Scientist: The target is acylphosphatase from the willistoni subgroup, with this sequence: MGIPDIRQLITLEFEVFGHVQGLNFTKDTRERCTKLGITGWVKNSKQGTIVGKMQGPKEEVEKMVTWISSEGPPGCQIDRCDLRCQSNLNRLDYKDFAIRF

The starting minibinder is: SPVIRIGIIGMLAENLSLAELREAVESLPAFERAVRRAARRAGLERFVPLDDISPERKERHRERLRAYVEREEARRRQ

Modelled complex:
Amino acid sequence: MGIPDIRQLITLEFEVFGHVQGLNFTKDTRERCTKLGITGWVKNSKQGTIVGKMQGPKEEVEKMVTWISSEGPPGCQIDRCDLRCQSNLNRLDYKDFAIRF
Amino acid sequence: SPVIRIGIIGMLAENLSLAELREAVESLPAFERAVRRAARRAGLERFVPLDDISPERKERHRERLRAYVEREEARRRQ
Repeated sequence: MGIPDIRQLITLEFEVFGHVQGLNFTKDTRERCTKLGITGWVKNSKQGTIVGKMQGPKEEVEKMVTWISSEGPPGCQIDRCDLRCQSNLNRLDYKDFAIRF
Repeated sequence: SPVIRIGIIGMLAENLSLAELREAVESLPAFERAVRRAARRAGLERFVPLDDISPERKERHRERLRAYVEREEARRRQ
């Protein structure tokens, strides 16, 4: 018998600044988000940053925020992560987590 | 809408004194205590749970902080 998941869903947009492109950042983000049940998307921007959107349980999204702001893939140097448009959600807008181009 | 800016070195520099930063570069445990203190002062504790950051990455952050402290100390001696 399973217990219903009543965790609060949140949505946010992010941008990661630093030496962050060309280092599997988008692939590692997708892999980690998928394992955590987070949906949305990530891409390399024209400005040299990593940008994206995450939706999922608050605790799991916050774990991802820690990783994208303070850890990242090997070889990167993260200077700053900006979070925008954080709000609560009632339902997810995406079926999966995808890399966009 | 409001922007939350998260960056370990910037957070430390904006929320700790030079003396506190000097202590933070002395060891990994001192660095971790400094990060917790700065995160509390900045209201960012939920985004900087140190258990989720690898020791290797923490050491790299500490090395970058040391470079910042050395530059700031040199600037103040001018």

Colleague: Every structure and outcome here is a computed view of the interface, not a laboratory measurement.

Scientist: Binder R62, in helix 4, has no lasting contact with the target. Say we engineer R62L into the binder. Is the prediction a gain, a loss, or no real change in binding?

Colleague: A predicted gain, so R62L enters the baseline. The leucine makes no lasting contact either, so the contacts don't explain it. Leucine may suit the binder's own helix better.

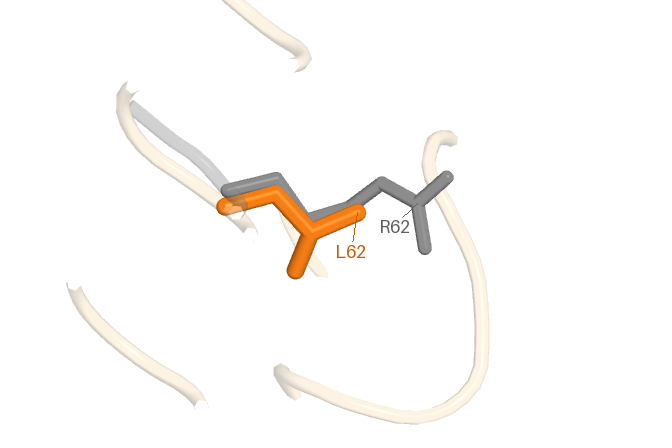
R62L, with no target residue near enough to draw; close-ups show the old side chain in gray, the new one in orange and target residues in blue. Throughout, dashed lines are the polar contacts of just the one model drawn; some don't hold up in repeat predictions, and the text doesn't count them.

Scientist: In the same helix, binder R57 hydrogen-bonds to the backbone of target E71, P73 and C76, and rests against E71 and C76. Could R57A give a tighter predicted hold?

Colleague: Yes, a much tighter one in the model, and R57A joins R62L in the baseline. Alanine keeps only a contact with target E71, while binder H61 now settles against target S70. Perhaps the long arginine costs more to accommodate than its hydrogen bonds repay, and a small, helix-friendly residue lets the helix seat better.

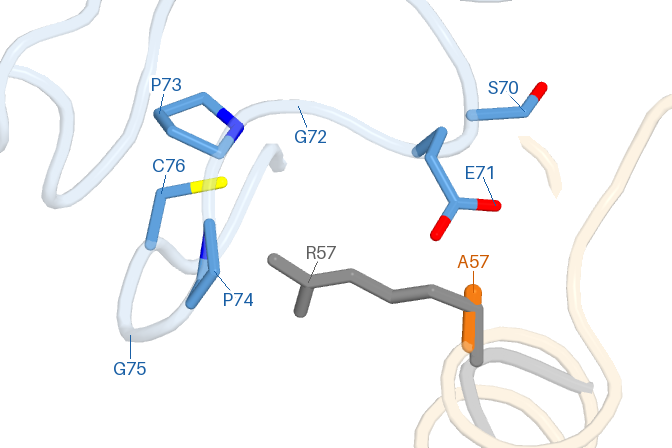
R57A beside the target stretch from S70 to C76.

Scientist: Binder V3, in the loop before strand 1, lies against target D82 and R84. Would you keep a V3L variant or drop it?

Colleague: Either way; predicted binding hardly shifts, so the baseline stands. Leucine touches the same residues, and binder S1 picks up contact with target C85, including a hydrogen bond to its backbone. Beside these charged side chains, a larger hydrophobic group probably has little more to bury.

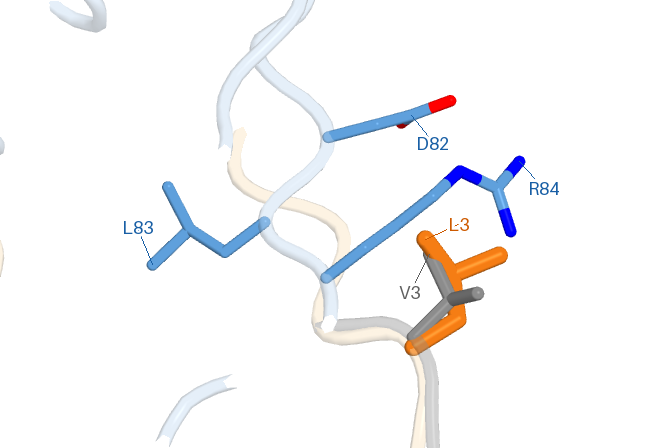
V3L with target D82, L83 and R84.

Scientist: Binder I53 sits in a loop, against T66 and S70 of the target's helix. Does I53L render the binder less effective in the predictions?

Colleague: Yes, far less effective, so isoleucine stays. Leucine touches target S70 and E71 but leaves T66. The two side chains are the same size and branch at different points, which suggests that this spot depends on shape as well as hydrophobicity.

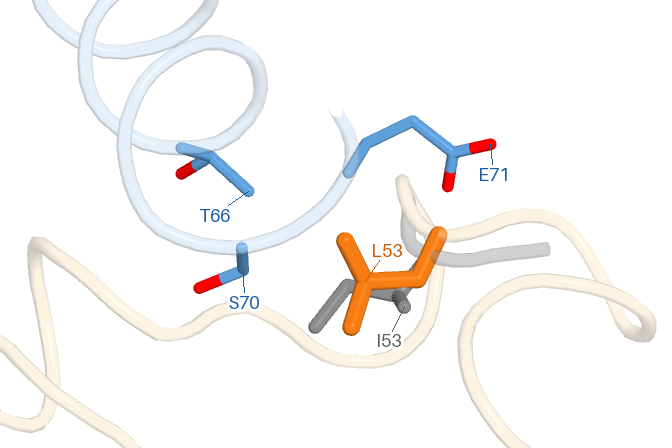
I53L with target T66, S70 and E71.

Scientist: Binder F47, another loop residue, nestles against target E62, V65 and L83 and has a backbone hydrogen bond to T66. Say we introduce F47M. Gain, loss, or no real change?

Colleague: A large predicted loss. Methionine holds no stable contact, binder I4 comes off target L83, and binder R46 stops resting against target E62. Binder R60 finds target G75 and C76, but that doesn't compensate. A flexible chain seems a poor substitute for a broad ring spanning the target's helix and strand.

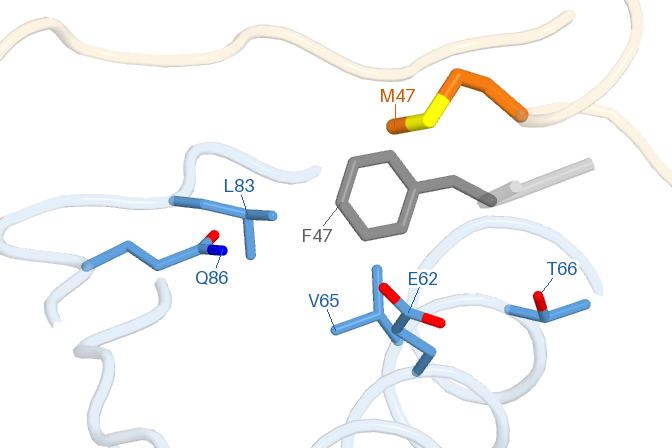
F47M with target E62, V65, T66, L83 and Q86.

Scientist: Binder H61, in helix 4, touches target S70 and hydrogen-bonds to its backbone. Could H61R tighten the modelled hold?

Colleague: No, the predicted hold is far looser. The model cannot place this variant on the target with confidence, so there are no new contacts to interpret. Possibly the compact histidine fits a gap that arginine overshoots.

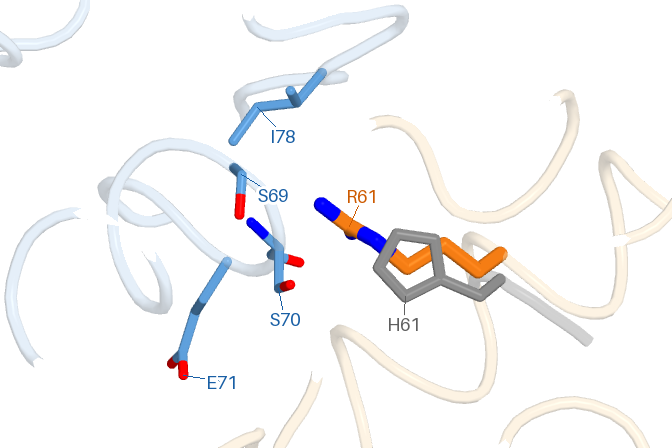
H61R with target S69, S70, E71 and I78.

Scientist: Binder R5, in strand 1, leans on target R80 and lies near the like charges of both R80 and R84. Would you keep R5M or drop it?

Colleague: Either way; computed binding is about the same, and the baseline keeps arginine. Methionine still touches target R80 and removes the like-charge pairing. That repulsion may be mild to begin with, as it often is where water screens the charges.

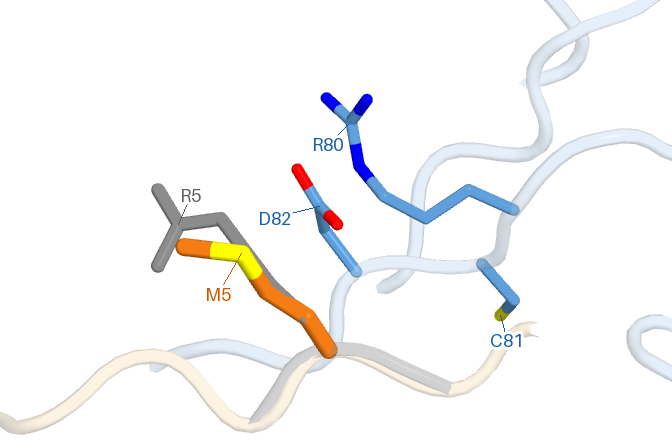
R5M with target R80, C81 and D82.

Scientist: Back to binder F47, with its ring against target E62, V65 and L83. Does F47V make the binder less effective in the model?

Colleague: Yes, much less. Valine keeps target E62, V65 and the backbone bond to T66, but falls short of L83. Binder I4 also loses its side-chain contact with target L83, and binder H61 no longer rests against target S70. Valine is probably too small to bridge helix and strand.

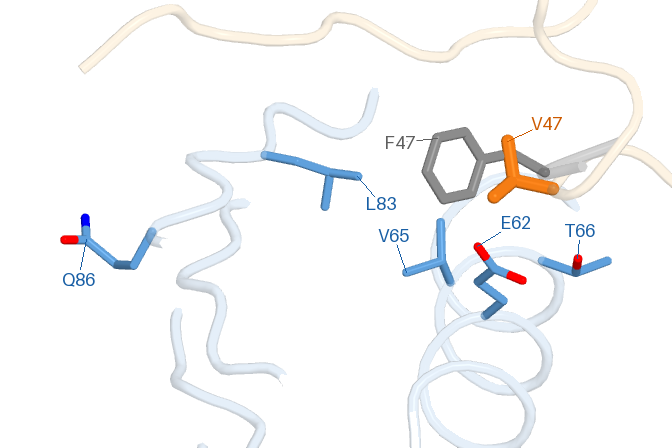
F47V with target E62, V65, T66, L83 and Q86.

Scientist: Binder P2, near the start of the chain, only grazes target L83. Say we put in P2H. What happens to predicted binding?

Colleague: No real change, and proline stays. Histidine merely brushes target L83, R84 and C85. This position appears too peripheral for the swap to matter.

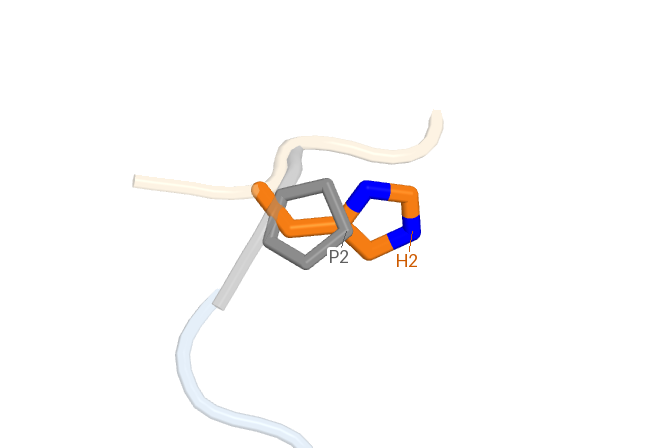
P2H, with no target residue near enough to draw.

Scientist: Could F47W give a tighter predicted hold than the binder's phenylalanine gets from target E62, V65, T66 and L83?

Colleague: No, the modelled hold stays similar, so the baseline keeps phenylalanine. Tryptophan preserves all those contacts and also reaches target Q86. Binder R46 gains a hydrogen bond to that glutamine but comes near the like charge of target K58. Given methionine and valine, a large aromatic ring seems to be what counts, with no benefit from further bulk.

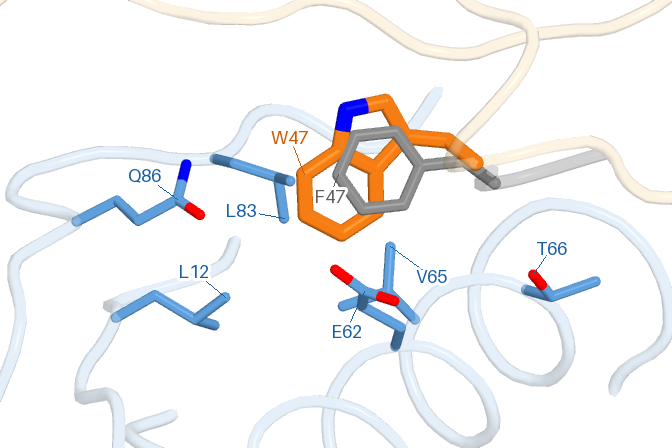
F47W with target L12, E62, V65, T66, L83 and Q86.

Scientist: Binder S54, in the loop before helix 4, hydrogen-bonds to target E71 through both backbone and side chain. Would you keep S54R or drop it?

Colleague: Drop it; predicted binding suffers. Arginine keeps the backbone bond, lies against target E71, forms a salt bridge with it and hydrogen-bonds to the backbone of G72. However, binder H61 no longer rests against target S70. An exposed salt bridge may be worth less than serine's short hydrogen bond and compact fit.

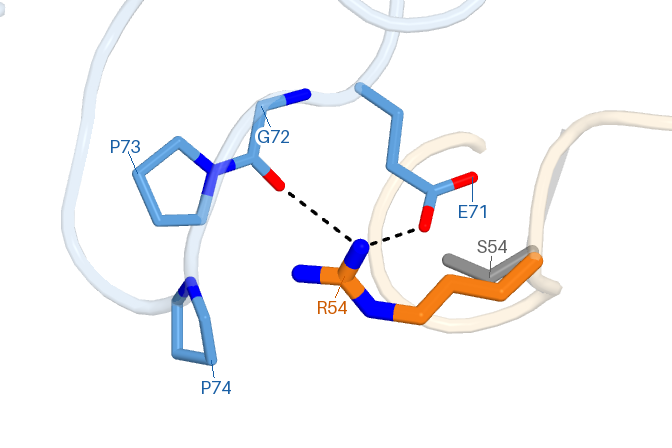
S54R with target E71, G72, P73 and P74.

Scientist: What about F47Q, putting an amide where the binder's ring meets target E62, V65 and L83? Is it predicted to be less effective?

Colleague: Yes, by a wide margin. Glutamine only skims target T66 and S69, and binder R46 stops leaning on target E62 and approaches the like charge of K58. Binder R5 gains a salt bridge to target D82, and binder R60 a hydrogen bond to the target's C76 backbone, without rescuing it. A polar chain presumably covers V65 and L83 poorly.

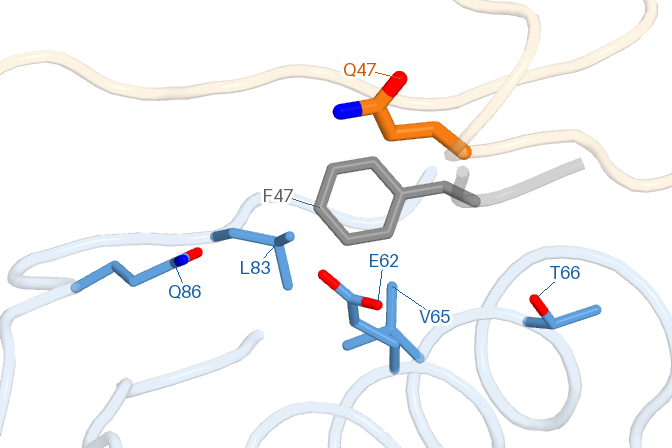
F47Q with target E62, V65, T66, L83 and Q86.

Scientist: Say we engineer S54I, replacing the binder serine that hydrogen-bonds to target E71. Gain, loss, or no real change?

Colleague: A predicted loss. Isoleucine retains the backbone bond and presses against target E71, but has no hydroxyl to offer it. With both arginine and isoleucine faring worse, the position seems to prefer a small polar side chain.

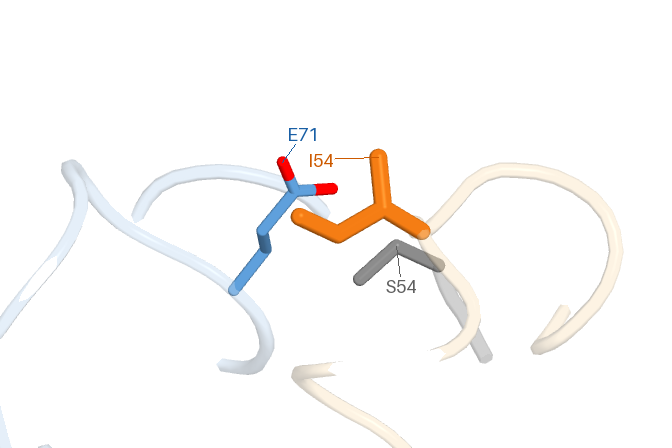
S54I with target E71.

Scientist: Binder I6, in strand 1, touches target S69 and L83 and pairs backbone to backbone with C81. Could I6T tighten the predicted hold?

Colleague: No, it comes out far looser. Threonine keeps the strand pairing and touches target C81 and L83, but loses S69. It is branched like isoleucine, yet shorter and polar, so it probably underfills a mostly hydrophobic space.

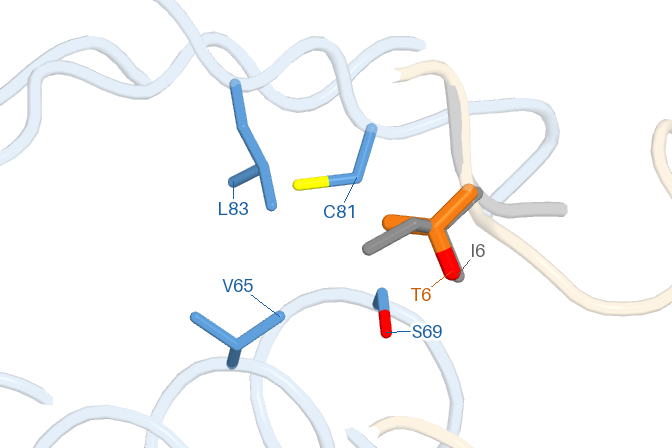
I6T with target V65, S69, C81 and L83.

Scientist: Returning to binder I53, against target T66 and S70, would you keep I53H or drop it?

Colleague: Drop it; predicted binding suffers badly. No reliable bound arrangement emerges, so contacts can't supply a reason. Together with leucine, the result suggests that isoleucine's particular shape matters here.

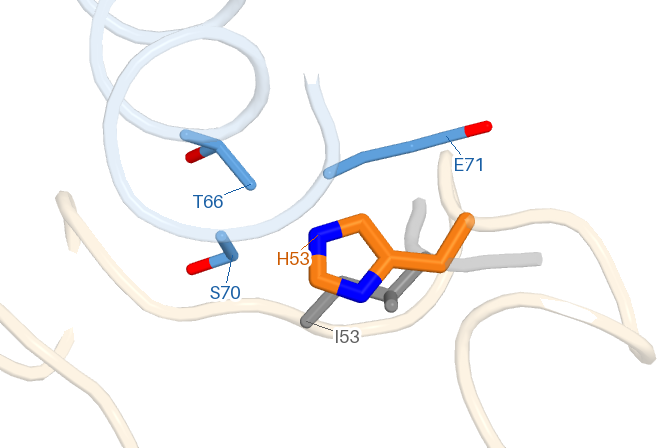
I53H with target T66, S70 and E71.

Scientist: Binder I4, in strand 1, both pairs with the backbone of target L83 and touches its side chain. Does I4F make the binder less effective in the model?

Colleague: Yes, far less. Phenylalanine keeps both interactions, and binder R5 even gains a salt bridge to target D82, so the contacts don't account for the drop. The ring might crowd its neighbors or seat the strand less well.

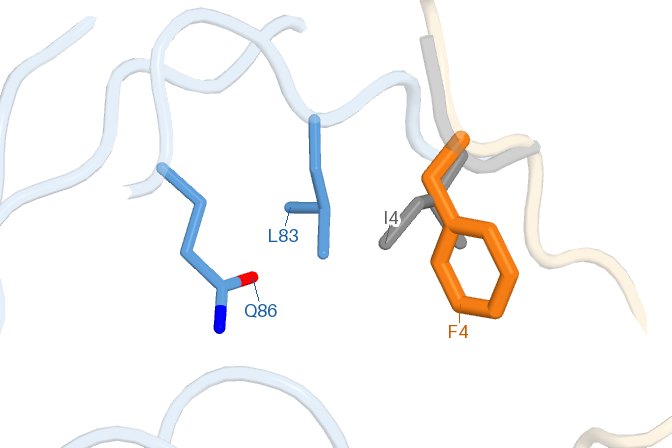
I4F with target L83 and Q86.

Scientist: Say we introduce I6Y, where the binder's isoleucine lies between target S69 and L83. Which way does predicted binding go?

Colleague: A large loss. Tyrosine keeps target S69 and the backbone pairing with C81, but loses L83. Binder I4 loses its side-chain contact with target L83 too, and binder V3 leaves target R84, though binder S1 gains a backbone bond there. Threonine looks too small and tyrosine too bulky, and neither touches both S69 and L83.

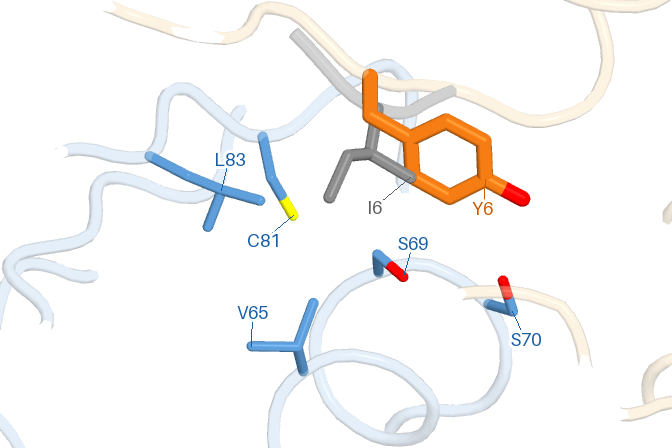
I6Y with target V65, S69, S70, C81 and L83.

Scientist: Binder R64, in helix 4, lies along target Q77, hydrogen-bonds to the I78 backbone and forms a salt bridge with D79. Could R64T give a tighter modelled hold?

Colleague: No, a looser one is predicted. Threonine makes only glancing contact with target Q77. It likely lacks both the reach for the I78 backbone and the charge for D79.

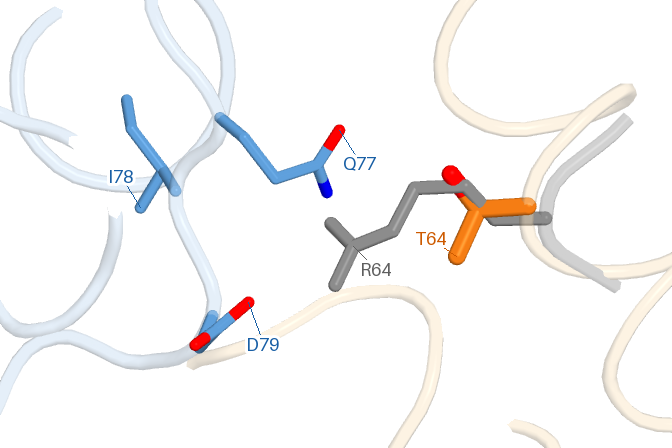
R64T with target Q77, I78 and D79.

Scientist: And R64N, in place of that same binder arginine spanning target Q77, I78 and D79? Keep it or drop it?

Colleague: Drop it; computed binding weakens. Asparagine hydrogen-bonds to target Q77, but gives up I78 and D79. Both short, neutral replacements point to the value of a long, positive side chain here.

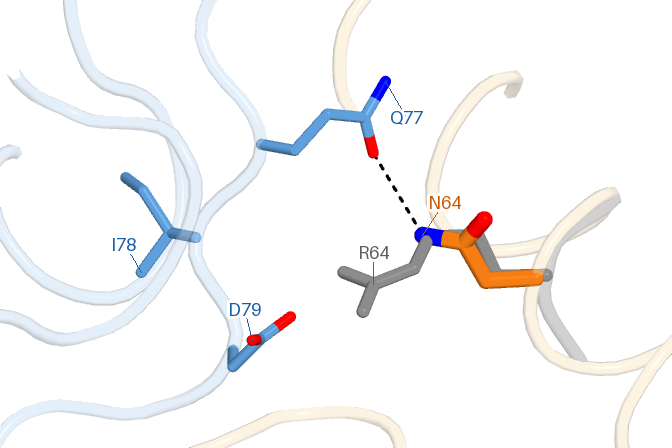
R64N with target Q77, I78 and D79.

Scientist: Which design comes out best overall?

Colleague: The baseline carrying R62L and R57A, which has a confidently modelled interface and is predicted to bind far better than the starting design: SPVIRIGIIGMLAENLSLAELREAVESLPAFERAVRRAARRAGLERFVPLDDISPEAKERHLERLRAYVEREEARRRQ

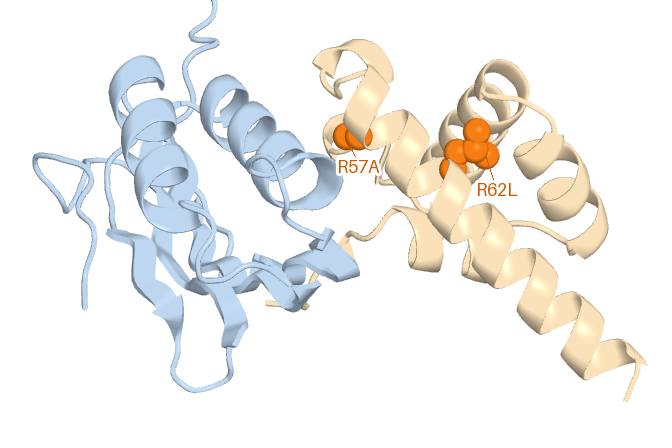
The whole final complex, with the target in pale blue, the binder in pale orange and the side chains that differ from the start as orange spheres.

Scientist: So what does this target want from a binder?

Colleague: The predictions favor a binder strand paired with target C81 and L83, with isoleucine at binder positions 4 and 6. They also favor a large aromatic, phenylalanine or tryptophan, at binder position 47, bridging target V65 and L83. Along the target's helix, they prefer binder I53 against T66 and S70, the small polar binder S54 at E71, and the compact binder H61 at S70. Binder R64 supplies length and positive charge for target I78 and D79.

In helix 4, the model prefers alanine to arginine at binder position 57, and leucine at 62, though that residue has no lasting target contact. Binder positions 2, 3 and 5 tolerate the swaps tried without improving.

The predictions argue against aromatics at binder positions 4 and 6, a smaller polar residue at 6, non-aromatics at 47, reshaping 53, larger side chains at 54 and 61, and short neutral ones at 64. Extra hydrogen bonds and salt bridges do not reliably help; on this target, a close fit appears to count for more.